Scientist: The target is TsaE from Dyadobacter, the type 1 ATPase subunit of the tRNA (adenosine(37)-N6)-threonylcarbamoyltransferase complex.

Target sequence: MNEISAIFRFKELSELDSISTELLRIGKDVPVWLFNGNMGAGKTTLIKSICKQLGIKSLVQSPTFALVNEYLSESRQIIYHFDFYRIRHETEALDMGVEEYFDSGNHCFVEWPEKIQSLWPSHYLNLTLNLGDEGERILEVTEIGKHQED

Starting minibinder: QEVNLGEILKETIRILGRKGIENLRKFAFEHDGFIVEVRLEPAPLRPGNIRIVLKISDPDGVEYARFIISPSYLKRIAAEL

Structure prediction before any mutation:
Amino acid sequence: MNEISAIFRFKELSELDSISTELLRIGKDVPVWLFNGNMGAGKTTLIKSICKQLGIKSLVQSPTFALVNEYLSESRQIIYHFDFYRIRHETEALDMGVEEYFDSGNHCFVEWPEKIQSLWPSHYLNLTLNLGDEGERILEVTEIGKHQED
Amino acid sequence: QEVNLGEILKETIRILGRKGIENLRKFAFEHDGFIVEVRLEPAPLRPGNIRIVLKISDPDGVEYARFIISPSYLKRIAAEL
Repeated sequence: MNEISAIFRFKELSELDSISTELLRIGKDVPVWLFNGNMGAGKTTLIKSICKQLGIKSLVQSPTFALVNEYLSESRQIIYHFDFYRIRHETEALDMGVEEYFDSGNHCFVEWPEKIQSLWPSHYLNLTLNLGDEGERILEVTEIGKHQED
Repeated sequence: QEVNLGEILKETIRILGRKGIENLRKFAFEHDGFIVEVRLEPAPLRPGNIRIVLKISDPDGVEYARFIISPSYLKRIAAEL
């Protein structure tokens, strides 16, 4: 059963640190996070904030022409950041073995996940980031698949 | 200083084309002061397929970034660069 786990409304980037801390609490046992939202909704900015809370000191940016950026936190956690915006076919992700990353137990932050919908794991955190009518951001968070096991 | 991933990918393709992907497991080059190490790894869930890992370090050897890409995707986006 899928339930909305949280809804955040915010206007200022300064609010992202606390939101990111709460997201890490909500998703602490969910490796794969799917970031939905239109271009410019703030997905990469949110991912930067989450990575900051994880202790990543390296440059965090959208992968651009790469499919996956790999980050290493100060605590030696591996984080994978995916951007599928430029792929034309799921085979481009399949060819590199993207399922291995989703099954790794490491955090996988996925931008443009609809490009690889057939490859989604059964258990993931679904994040939808939209602009509201007054310029605020609305972030809806849903854990998918939590209750599939006995 | 900013990493130009497009130019790094062009150089990666040029080296792979010169030597052939099956003849290299890893190589390295320098671009704009960064050291780029490229490793070709098997894609275990896709037998016979490989993935390309690029590790980019600053001049002091500190890792700046790490990118992963497939050969088919690399070939396609290089044509768009």

Colleague: Every structure and outcome here is predicted by computer, not measured in an experiment.

Scientist: Would H31L, in the binder's first strand, make it better?

Colleague: Probably, yes, by a large margin, so it becomes the template. Neither histidine nor leucine steadily touches the target. Elsewhere, binder L9 now meets target F65 and A66, and binder K10 reaches F65. Leucine may act through the binder's own fold.

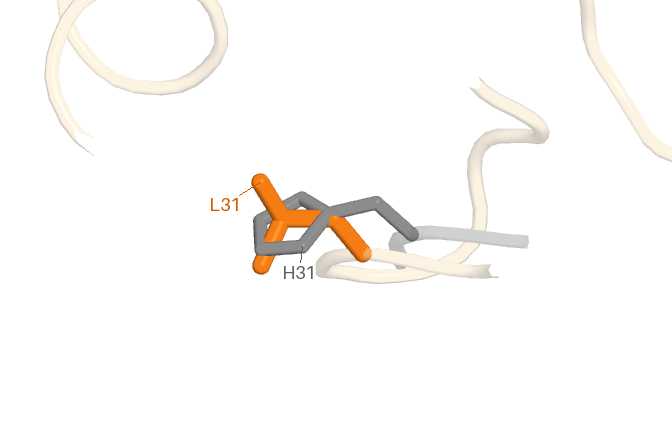
H31L is shown with no target residue near enough to draw; close-ups use gray for old side chains, orange for new and blue for the target. Only one of the repeated predictions is pictured each time, with dashes for its possible hydrogen bonds; the text follows the consensus of the predictions, so the two can differ.

Scientist: Consider S72K/R76E, in the binder's second helix. Does it raise, lower or preserve binding?

Colleague: Lowers it sharply, by prediction, leaving no reliable placement. In the template, S72 hydrogen-bonds to target D95, while R76 forms a salt bridge with target E92 and a hydrogen bond to R86's backbone. Glutamate would plausibly repel E92, but either change could be responsible.

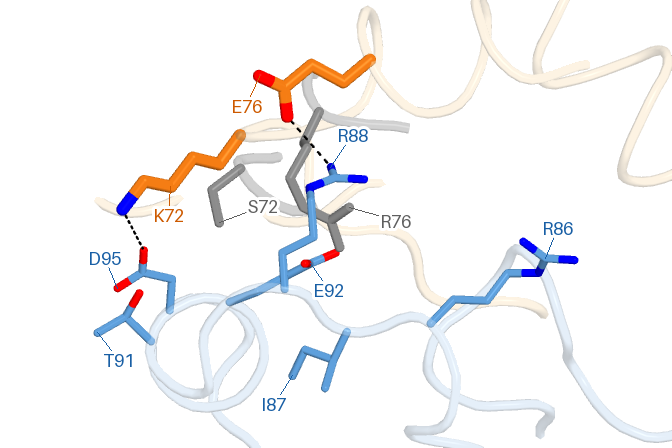
S72K/R76E is shown with target R86, R88, E92 and D95.

Scientist: Is G61Q/Y64H/L74F worse at binding than the template?

Colleague: No, it is predicted to be better, and becomes the template. Binder position 64, in the fourth strand, only grazes target S58 and L59 before and after. Position 61 in that strand and 74 in the second helix make no steady target contact. Binder V3 and L5 gain contacts with target L59 and Q61 respectively, suggesting a shift in fit, but no single change can take the credit.

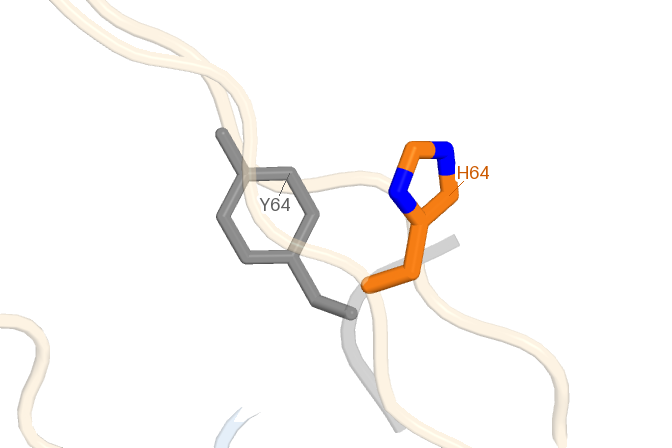
Y64H is shown with no target residue near enough to draw.

Scientist: What does L45I/R46F/I69H do to the strength of the complex?

Colleague: Weakens it greatly in the prediction, and no convincing complex forms. In the template's loop, L45 rests against target Y80, Y101 and S104, and R46 pairs with target E100. Binder I69, in the fourth strand, brushes target F65 and A66. Phenylalanine cannot make that salt bridge, but the altered shapes at 45 or 69 could matter as much.

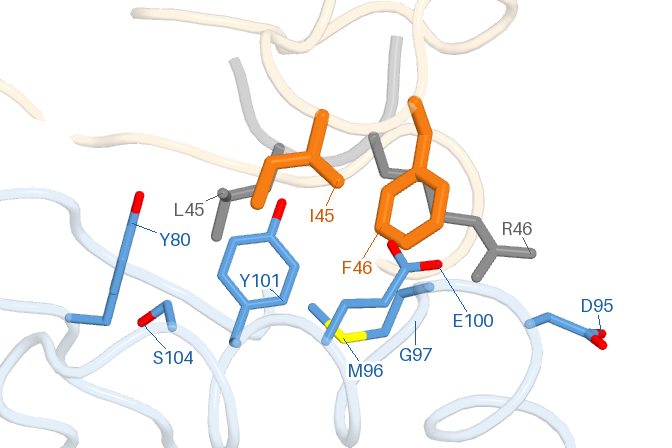
L45I/R46F, laid onto the earlier pose, is shown with target Y80, M96, E100 and Y101.

Scientist: Would K10R/R46G make the binder better?

Colleague: Probably not; it looks unchanged, so the template stays. In the first helix, arginine leans on target F65 as lysine does. Glycine at 46 gives up the salt bridge with target E100 but hydrogen-bonds to it through the backbone. That salt bridge seems dispensable, at least in this pairing.

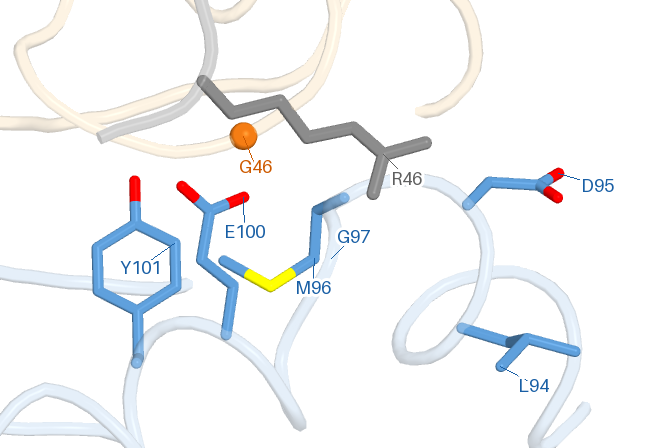
R46G is shown with target M96, G97 and E100.

Scientist: Consider G6T, in the first helix. Does it raise, lower or preserve binding?

Colleague: Preserves it, as modelled, and is not kept. Glycine skims target Q61, T64 and F65, whereas threonine sits against T64 and F65. There seems to be room for a small side chain, but little reward.

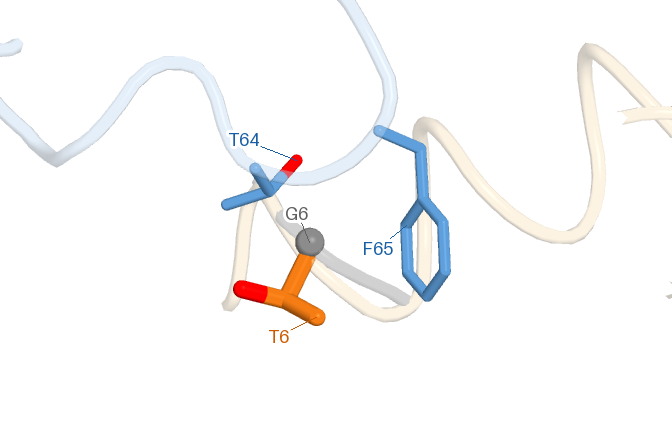
G6T is shown with target T64 and F65.

Scientist: Is S70V worse at binding than the template?

Colleague: Yes, it is predicted to be much worse. In the loop before the binder's second helix, serine touches target M96, while valine touches both M96 and D95. Binder L5 also moves from target L59 and Q61 to F65 and A66. Perhaps a branched, nonpolar side chain fits poorly beside the aspartate, or serine's hydroxyl helps start the helix.

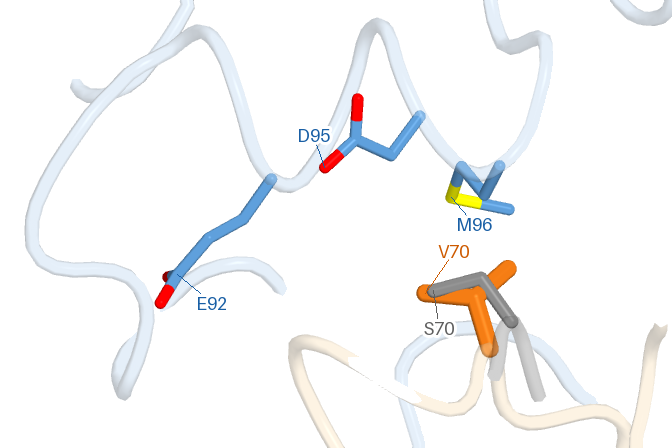
S70V is shown with target E92, D95 and M96.

Scientist: What does R76Y do to the strength of the complex?

Colleague: Weakens it greatly, according to the prediction. Tyrosine still lies against target R88, but loses the salt bridge with E92 and the hydrogen bond to R86's backbone. Those polar links appear to outweigh arginine's closeness to the like-charged R88.

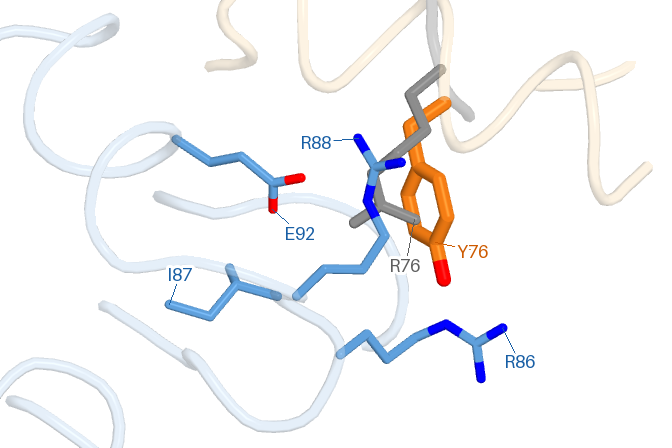
R76Y is shown with target R86, R88 and E92.

Scientist: Would R66N, in the fourth strand, make the binder better?

Colleague: Probably not; it looks unchanged, and the template stays. Asparagine trades the salt bridge with target E70 for a hydrogen bond, while the backbone pairing with E70 persists. That pairing, as between neighboring strands of a sheet, may matter more than the charge.

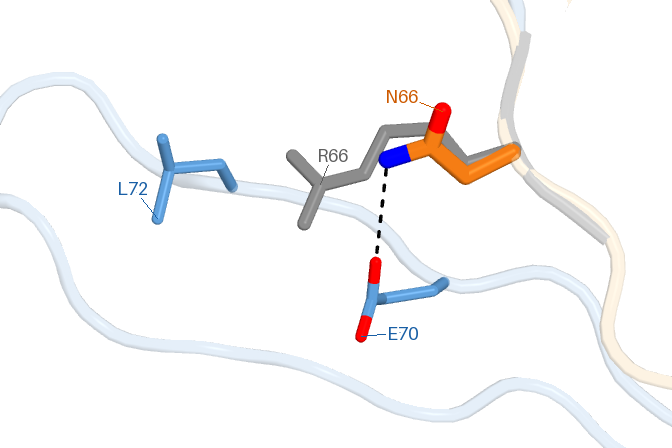
R66N is shown with target E70 and L72.

Scientist: Consider I69M/R76H. Does it raise, lower or preserve binding?

Colleague: Lowers it, in the prediction. Methionine, like isoleucine, makes only glancing target contact. Histidine hydrogen-bonds to target R88 and E92, but lacks arginine's salt bridge and its bond to R86's backbone. Binder R46 also loses its pairing with target E100. A shorter, mostly neutral residue at 76 may be inadequate, though methionine could contribute.

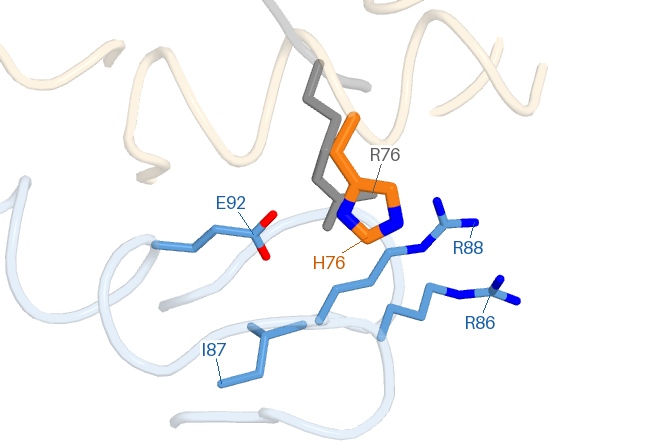
R76H is shown with target R86, I87, R88 and E92.

Scientist: Is I13N/N49S/R66E worse at binding than the template?

Colleague: Yes, far worse by prediction, with no dependable binding arrangement. The template's I13, in the first helix, touches target F65, and its loop residue N49 hydrogen-bonds to target Y101 and M96's backbone. The changes make 13 polar, shorten 49 and put a negative charge at 66, opposite target E70. This round cannot separate their effects.

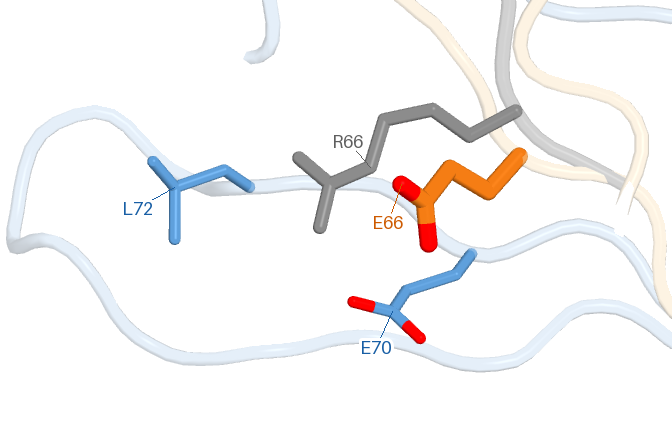
R66E is shown with target E70 and L72.

Scientist: What does F67L/R76E do to the strength of the complex?

Colleague: Weakens it severely in the model, which cannot place the binder with confidence. The template's F67, in the fourth strand, covers target P63, A66 and N69, and leucine offers less surface. Charge reversal near target E92 is again a suspect, in line with the other replacements of binder R76, though F67L may add damage.

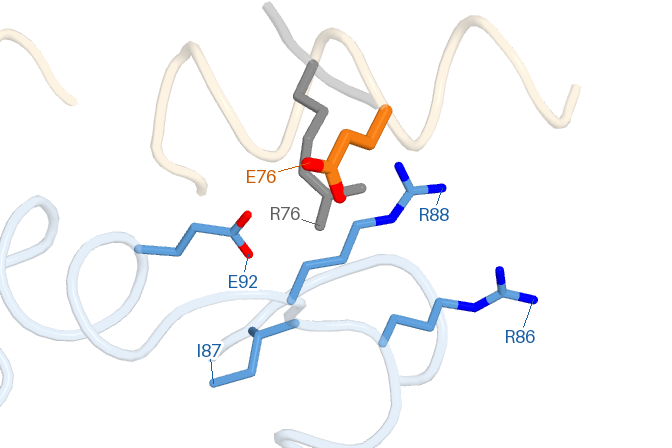
R76E is shown with target R86, R88 and E92.

Scientist: Would I77V, in the second helix, make the binder better?

Colleague: Probably not; it looks unchanged and is not adopted. Both side chains touch target F65, so the smaller hydrophobic residue apparently suffices.

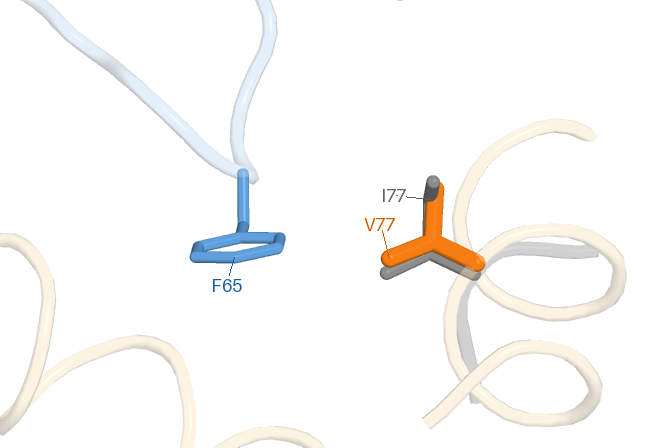
I77V is shown with target F65.

Scientist: Consider L9Q/T12V, in the first helix. Does it raise, lower or preserve binding?

Colleague: Raises it, by prediction, and becomes the template. Leucine lies against target F65 and A66, whereas glutamine hydrogen-bonds to the backbone of T64, F65 and A66, and to N69. An amide can both donate and accept hydrogen bonds, which may suit this exposed loop backbone. Binder H64 also gains a backbone pairing with target L59. Position 12 has no steady target contact either way, but valine could help indirectly.

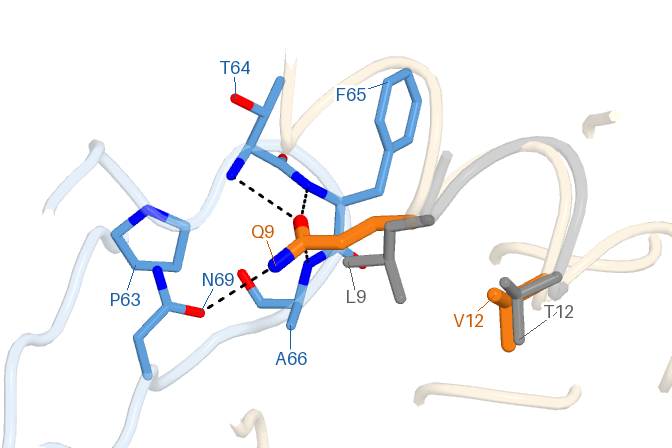
L9Q/T12V is shown with target T64, F65, A66 and N69.

Scientist: Is H64V worse at binding than the template?

Colleague: No, it is predicted to be equivalent, and histidine stays. Valine loses the backbone pairing with target L59 and only brushes S58 and L59, so that bond seems to add little.

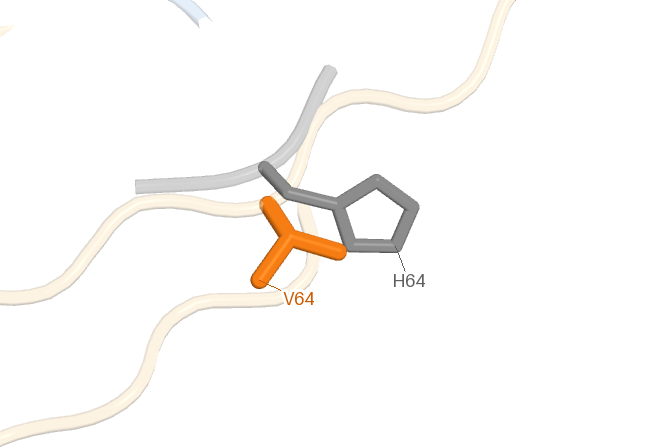
H64V is shown with no target residue near enough to draw.

Scientist: What does R51K/R66E do to the strength of the complex?

Colleague: Nothing notable in the prediction, so the template stands. In the binder's third strand, lysine keeps arginine's salt bridge with target E70. Glutamate at 66 sits near that like charge yet retains the backbone pairing. This points toward I13N or N49S in the earlier triple change, although the template and accompanying changes differ.

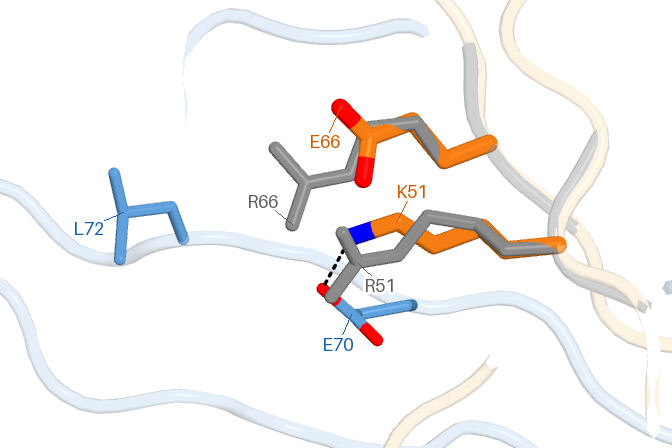
R51K/R66E is shown with target E70 and L72.

Scientist: Which design is best overall?

Colleague: The one carrying L9Q/T12V/H31L/G61Q/Y64H/L74F, predicted to bind far better than the start, with a confidently modelled interface.

Its sequence: QEVNLGEIQKEVIRILGRKGIENLRKFAFELDGFIVEVRLEPAPLRPGNIRIVLKISDPDQVEHARFIISPSYFKRIAAEL

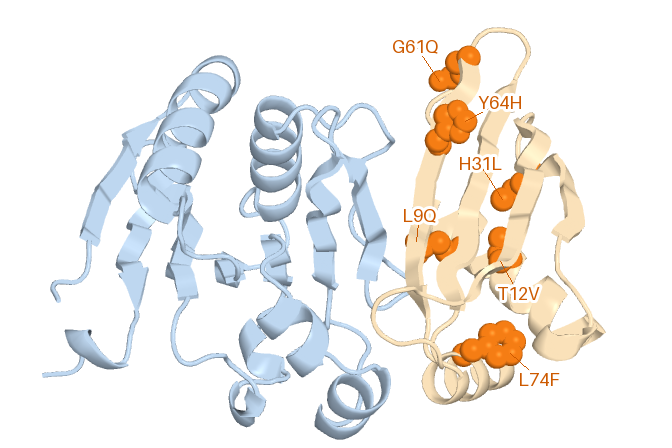
The final complex shows the target in pale blue and the binder in pale orange, with side chains that differ from the start as orange spheres.

Scientist: What does this target want from a binder?

Colleague: The predictions favor a strand whose backbone, at binder 66 and 68, pairs with target E70 and V68. Position 66 tolerates varied side chains, with a positive residue at 51 also reaching E70. The clearest side-chain preferences are arginine at binder 76, linking to target E92 and R86, and a small serine at 70 beside target M96.

Around the target's T64 to A66 loop, the best design combines a hydrogen-bonding glutamine at 9 with hydrophobic I13, F67 and Y73. It also uses L45 and N49 against target Y101, and S72 against D95, although none of these is tested alone. Leucine at 31 helps without steady target contact.

The predictions argue against valine at binder 70 and against tyrosine at 76, and probably histidine or glutamate there too. Extra contact alone is no guide, since it brings no predicted gain at 6 and accompanies a large loss at 70.